The target was the DNA replication and repair protein RecF from Trueperella, possibly represented here by a single domain.

Target sequence: MRLTKLQVKNWRNFHEIDFRLGQRLIIVGANATGKSNLLDVFRFLRDIASPQGGLSSAIENRGGLSTIRNLNARNFNNGHVEILVVMDDGGEEWTYNLAISRESSGLRRPTVAKEVVTRAGETILSRPNAADNADPVLLTQTHLEQIASNTKFRDVARFFEGIRYSHPSPQSIRHSSPTRTSSDAVGNGLIAEINATQERTRLARLKRIQAALQTAVPNFESLKLEIDKAGHPHLVAAFKNWRKNPANQLETEFSDGTLRLIALLWAVLSQPRSEGILLLEEPEISLNREIIQQLPSMIASVQRGKDMQVVMTSHSPDLLDDEGVASEEILVLTRGDENTQASLLSECSPESDFVDTGVLKSEAISNLINPRIGTGLVQAMQ

Starting minibinder sequence: HHDDGLTDKERGRIALPLWKQAQAAYDQGTPEDREEVKQRIREALARYNFEEKFRALYNRMIAAL

All structures and binding effects described here were computed from models of the complex, not measured.

## Design 1: p.Tyr26Phe

The first design carried p.Tyr26Phe, and the prediction was essentially no change in binding. The mutation removed the hydroxyl from an aromatic ring in helix 1 of the binder. Neither tyrosine nor phenylalanine made steady contact with the target in this pose, so there was no evident interaction to gain or lose. The starting design remained the parent, the sequence on which the next mutation was made.

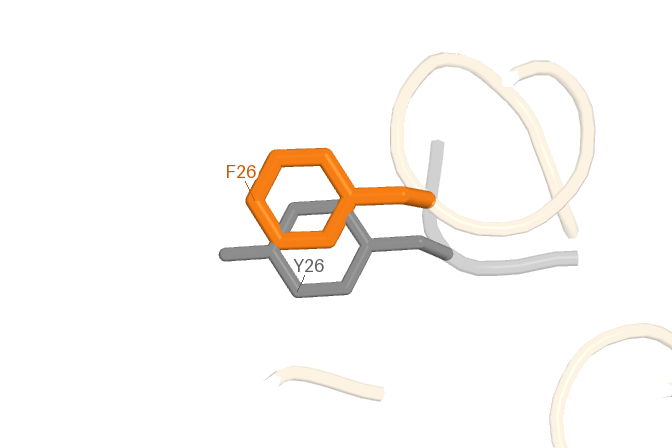
Close-up of p.Tyr26Phe, with the old side chain gray and the new one orange; target residues, blue in these views, are too distant to be drawn here. These views use one predicted model apiece and draw its polar contacts as dashes; the text counts only contacts that most of the models share.

## Design 2: p.Pro17Ser

The predicted outcome of p.Pro17Ser was a gain in binding to the target. Binder position 17, in helix 1, had no lasting target contact before or after, so contacts did not explain the gain. Proline lacks the amide hydrogen needed for helical hydrogen bonding, and serine may have allowed a more regular helix beside the binder's interface residue Leu16. This design became the parent.

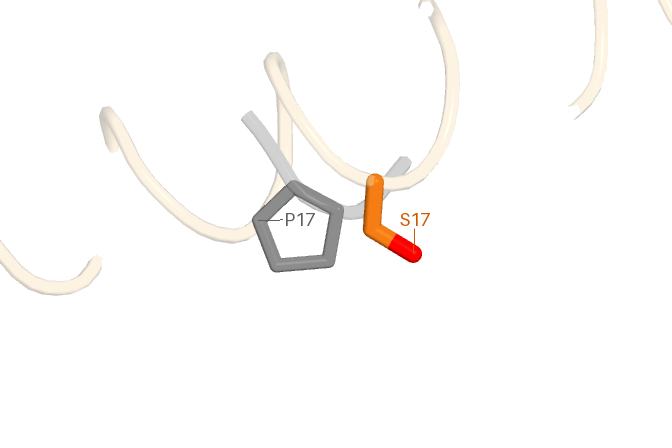
Close-up of p.Pro17Ser, with no target residue near enough to be drawn.

## Design 3: p.Gly12Tyr

With p.Gly12Tyr in place, the binder was predicted to fall far short of the parent. Gly12, in helix 1, had only grazed target residues Phe354, Thr357 and Val359. The tyrosine rested against Thr357, but the binder shifted, and its Lys9 lost a backbone-to-backbone hydrogen bond with that same threonine.

In the new pose, binder Trp19 gained a hydrogen bond to target Glu351 and contacts with Leu377 and Val378, which evidently did not compensate. Glycine probably let the helix approach more closely than a bulky ring could allow. The mutation was dropped.

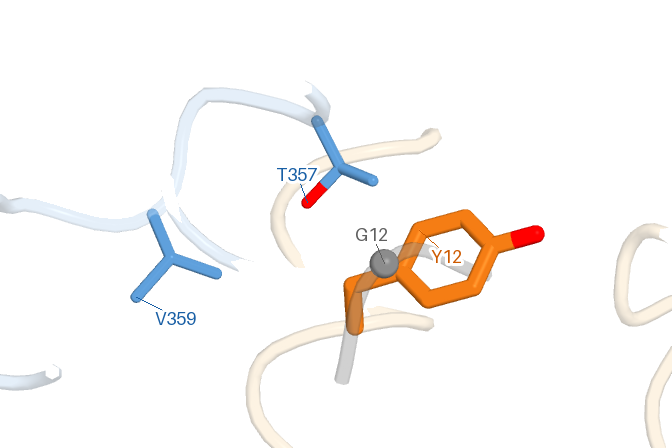
Close-up of p.Gly12Tyr with target residues Thr357 and Val359.

## Design 4: p.Tyr26Phe and p.Asn59His

Owing to the pair p.Tyr26Phe and p.Asn59His, the modelled complex strengthened. The pose shifted, and binder Phe26 settled against target Gly376, Leu377 and Ala380, whereas Tyr26 had made no steady contact. Binder Trp19 also reached Leu377, Val378 and Met381. These largely nonpolar residues suit aromatic rings, which can cover them and exclude water.

Position 59, in binder helix 3, stayed clear of the target as either residue. Since p.Tyr26Phe had been neutral in the starting design, its new contacts may have depended on His59, Ser17 or both, and neither mutation could take the credit alone. Both were carried into the new parent.

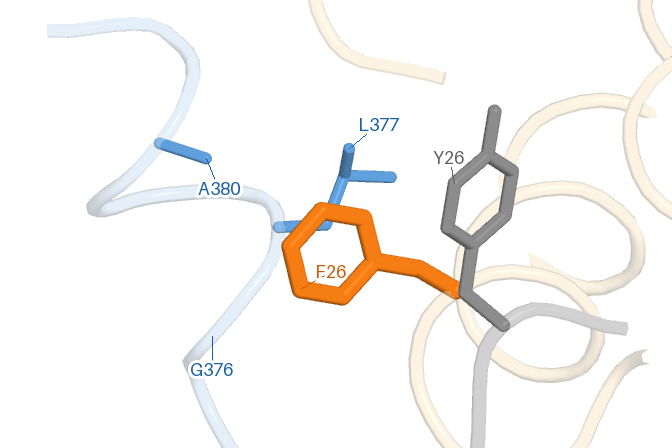
Close-up of p.Tyr26Phe with target residues Gly376, Leu377 and Ala380, the old binder superimposed on the new pose.

## Design 5: p.Ile41Met

In the p.Ile41Met variant, the predicted interaction with the target was weakened. Neither side chain at this position in binder helix 2 engaged the target. The losses came in helix 1, where Trp19 parted from target Leu377, and Gln23 no longer lay snugly against Asn367 and Ile373. Exchanging a branched side chain for a longer, flexible one may have altered how the binder's helices fitted together. Ile41 was kept.

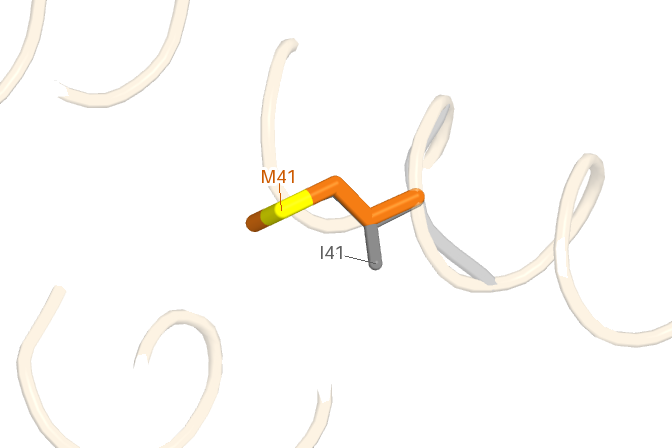
Close-up of p.Ile41Met, the old binder superimposed on the new pose, with no target residue near enough to be drawn.

## Design 6: p.Glu51Gln

The model indicated that p.Glu51Gln left binding about as strong as before. Glu51, in a binder loop, had no steady target contact, and its neutral replacement only brushed target Thr357. Binder Leu57 lost contact with target Phe354 at no apparent cost. The negative charge at position 51 therefore seemed to matter little, and the parent was retained.

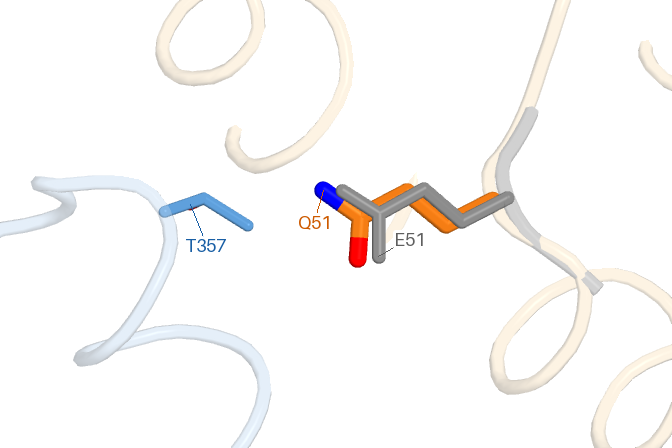
Close-up of p.Glu51Gln with target residue Thr357, the old binder superimposed on the new pose.

## Design 7: p.Phe54Gln

Next came p.Phe54Gln, for which the prediction was reduced binding. From binder helix 3, Phe54 had lain against target Asp353, Phe354 and Thr357, while glutamine kept only a glancing contact with Thr357. A broad, rigid ring can cover a neighboring aromatic residue and the carbon atoms of polar side chains. The narrower, polar glutamine apparently could not fill that role, and Phe54 stayed.

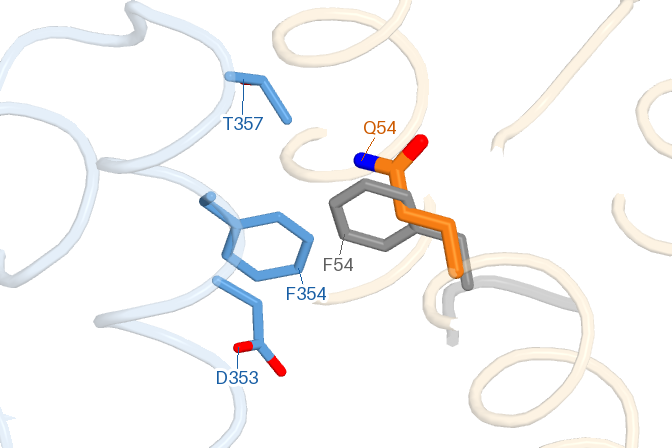
Close-up of p.Phe54Gln with target residues Asp353, Phe354 and Thr357.

## Design 8: p.Gln23Tyr

The computed outcome of p.Gln23Tyr was a loss of binding. Gln23, in binder helix 1, had hydrogen-bonded to target Asn367 and fitted against both it and Ile373. Tyrosine still leaned on Asn367 but lost the hydrogen bond and the Ile373 contact. Binder Trp19 also came away from target Leu377, Val378 and Met381.

A new salt bridge between binder Asp27 and target Arg372 was not enough to offset these changes. Glutamine's flexible amide seemed a better partner for the asparagine than a rigid ring, and the mutation was discarded.

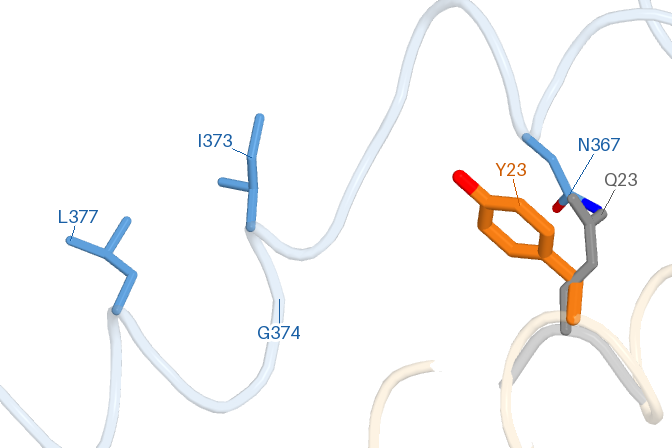
Close-up of p.Gln23Tyr with target residues Asn367, Ile373, Gly374 and Leu377.

## Design 9: p.Ala22Val

With p.Ala22Val in place, the binder roughly matched the parent in predicted binding. Ala22, in helix 1, had skimmed target Leu377, and the larger valine made no steady contact at all. Binder Trp19 again lost Leu377, Val378 and Met381. The contacts did not explain the neutral result, which cautioned against blaming other setbacks on those Trp19 contacts alone. The parent was unchanged.

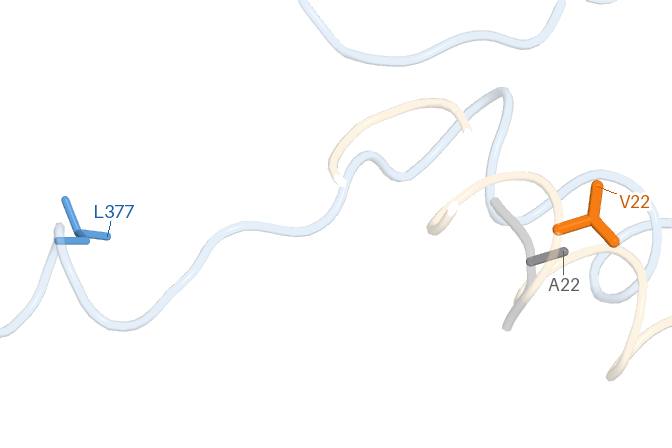
Close-up of p.Ala22Val with target residue Leu377.

## Design 10: p.Lys20Ala

Owing to p.Lys20Ala, the complex was predicted to weaken. Lys20, in binder helix 1, had hydrogen-bonded to target Ser366 and the backbone of Glu363 while lying along Asn367. Alanine made only faint contact with Asn367 and Ile373. Close contacts between binder Gln23 and target Asn367, and between binder Leu57 and target Phe354, also disappeared.

Lysine offers both reach and a terminal amino group that can donate several hydrogen bonds. Alanine has neither, which probably accounted for the loss, and Lys20 was retained.

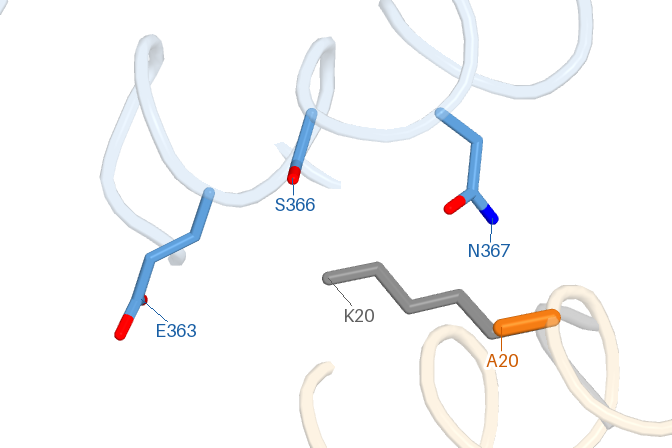
Close-up of p.Lys20Ala with target residues Glu363, Ser366 and Asn367.

## Design 11: p.Gln23Leu and p.Ala64Ser

In the variant combining p.Gln23Leu and p.Ala64Ser, the modelled interaction was weakened. Like tyrosine before it, binder Leu23 stayed against target Asn367 without the hydrogen bond or the Ile373 contact. In binder helix 3, Ala64 had nestled against target Ala380 and Met381, but the more polar serine did not. Binder Trp19 also lost Leu377 and Met381, and Lys20 lost its bond to the Glu363 backbone.

One mutation put a nonpolar group at a polar site and the other did the reverse. Either could have been costly, and neither was kept.

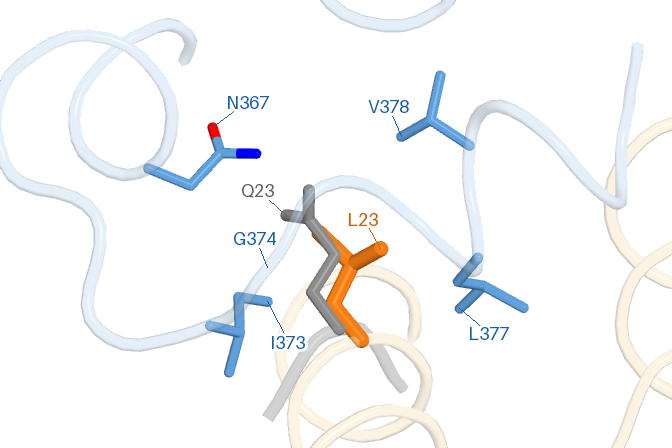
Close-up of p.Gln23Leu with target residues Asn367, Ile373, Gly374, Leu377 and Val378.

## Design 12: p.Gly12Leu

The model indicated that p.Gly12Leu greatly weakened the interface. Glycine at this helix 1 position had sat just within reach of target Phe354, Thr357 and Val359. With leucine, the binder could not be placed reliably, so no new contacts could be assigned. Both an aromatic and an aliphatic replacement had now fared very poorly, suggesting that space was the constraint. Gly12 stayed.

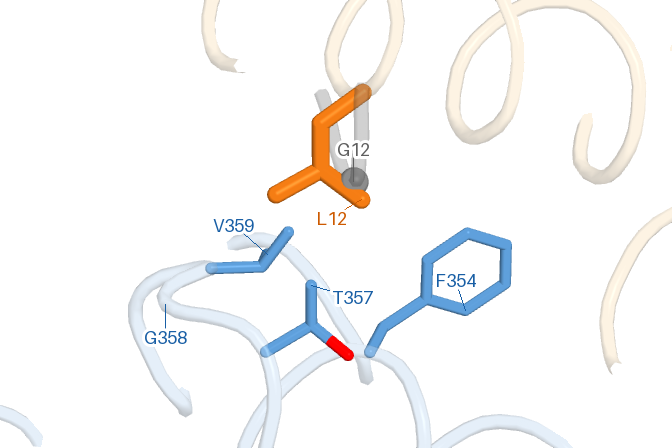
Close-up of p.Gly12Leu with target residues Phe354, Thr357, Gly358 and Val359.

## Design 13: p.Tyr58Phe

For p.Tyr58Phe, the prediction was greatly enhanced binding. Neither ring at this position in binder helix 3 made steady contact with the target. The only change noted elsewhere was a lost hydrogen bond between binder Gln28 and the backbone of target Arg372, so contacts did not account for the gain. Removing the hydroxyl might have improved the binder's internal packing, although that was conjecture. This design became the parent.

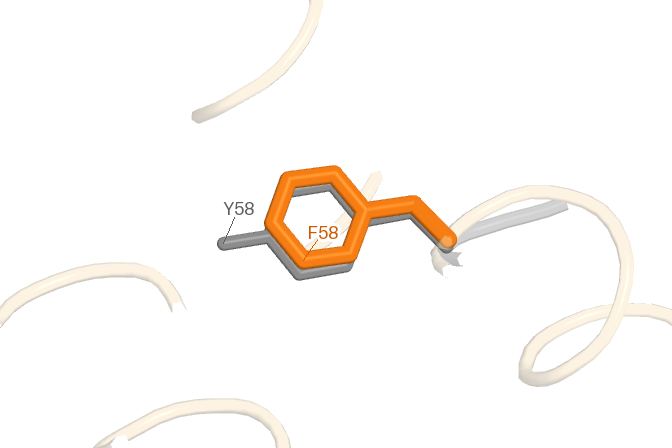
Close-up of p.Tyr58Phe, with no target residue near enough to be drawn.

## Design 14: p.Leu16His and p.Phe26Val

The predicted outcome of p.Leu16His together with p.Phe26Val, both in binder helix 1, was a large loss of binding. His16 preserved leucine's contacts with target Phe354, Glu363 and Ala364 and added a hydrogen bond to the Glu363 backbone. Val26 lost the ring's contacts with Gly376, Leu377 and Ala380. Binder Trp19 gained contact with target Glu351 but left Leu377, Val378 and Met381.

Valine was probably too short to reach the nonpolar patch, but partly burying a polar histidine could also have carried a cost. The two effects could not be separated, and both mutations were dropped.

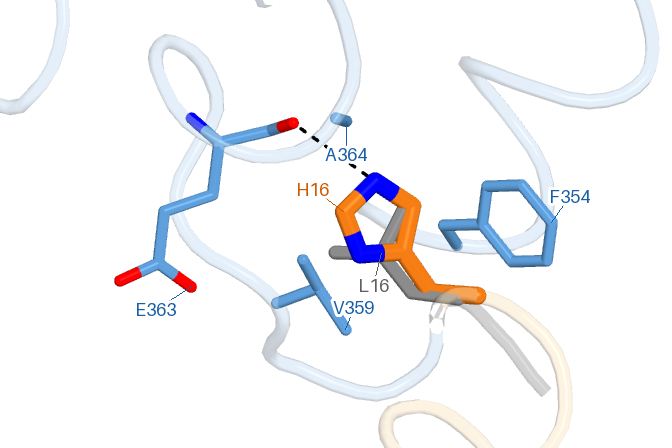
Close-up of p.Leu16His with target residues Phe354, Val359, Glu363 and Ala364.

## What the predictions favored

Design 13 was the best overall, carrying p.Pro17Ser, p.Tyr26Phe, p.Tyr58Phe and p.Asn59His. It was predicted to bind far better than the starting design, and its interface was modelled with confidence.

Final sequence: HHDDGLTDKERGRIALSLWKQAQAAFDQGTPEDREEVKQRIREALARYNFEEKFRALFHRMIAAL

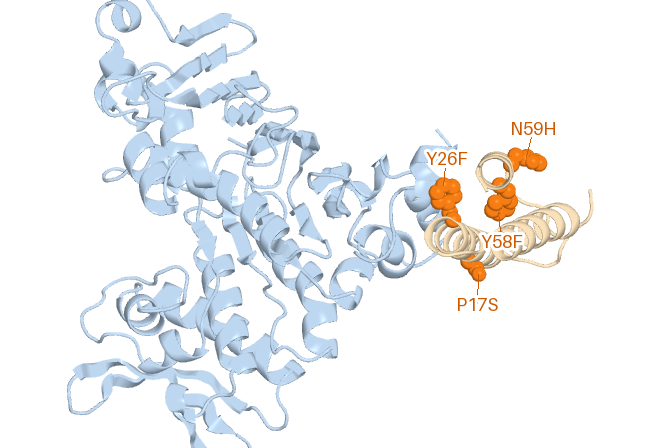
The whole final complex, with the target pale blue, the binder pale orange and side chains that differ from the start shown as orange spheres.

The predictions favored a binder whose helices 1 and 3 covered two largely nonpolar areas of the target. Around target Phe354 lay binder Ala15, Leu16, Trp19, Phe54 and Leu57, with the ring at position 54 preferred to glutamine. The patch from target Gly376 to Met381 was met by binder Trp19, Phe26, Arg60, Met61 and Ala64. Large rings at 19 and 26 and a small nonpolar residue at 64 suited it, although Trp19 was never mutated and the other two were not isolated in this pose.

At the target's polar sites, the models favored hydrogen-bonding side chains with enough reach: binder Lys20 for Glu363 and Ser366, and binder Gln23 for Asn367. The final model also held salt bridges from binder Arg13 to target Glu363 and from Lys53 to Asp353, plus hydrogen bonds from Lys9 and Asp27 to the backbone of target Thr357 and Gly374, respectively. Away from direct contact, Ser17, Ile41 and Phe58 were preferred, possibly for their effects on the binder's fold.

Above all, the predictions argued against bulk at binder position 12, where glycine appeared to permit a close approach to target Thr357. They also disfavored giving up the hydrogen bonds at positions 20 and 23 or the ring at 54, and extra contacts elsewhere did not reliably make up for a disturbed fit.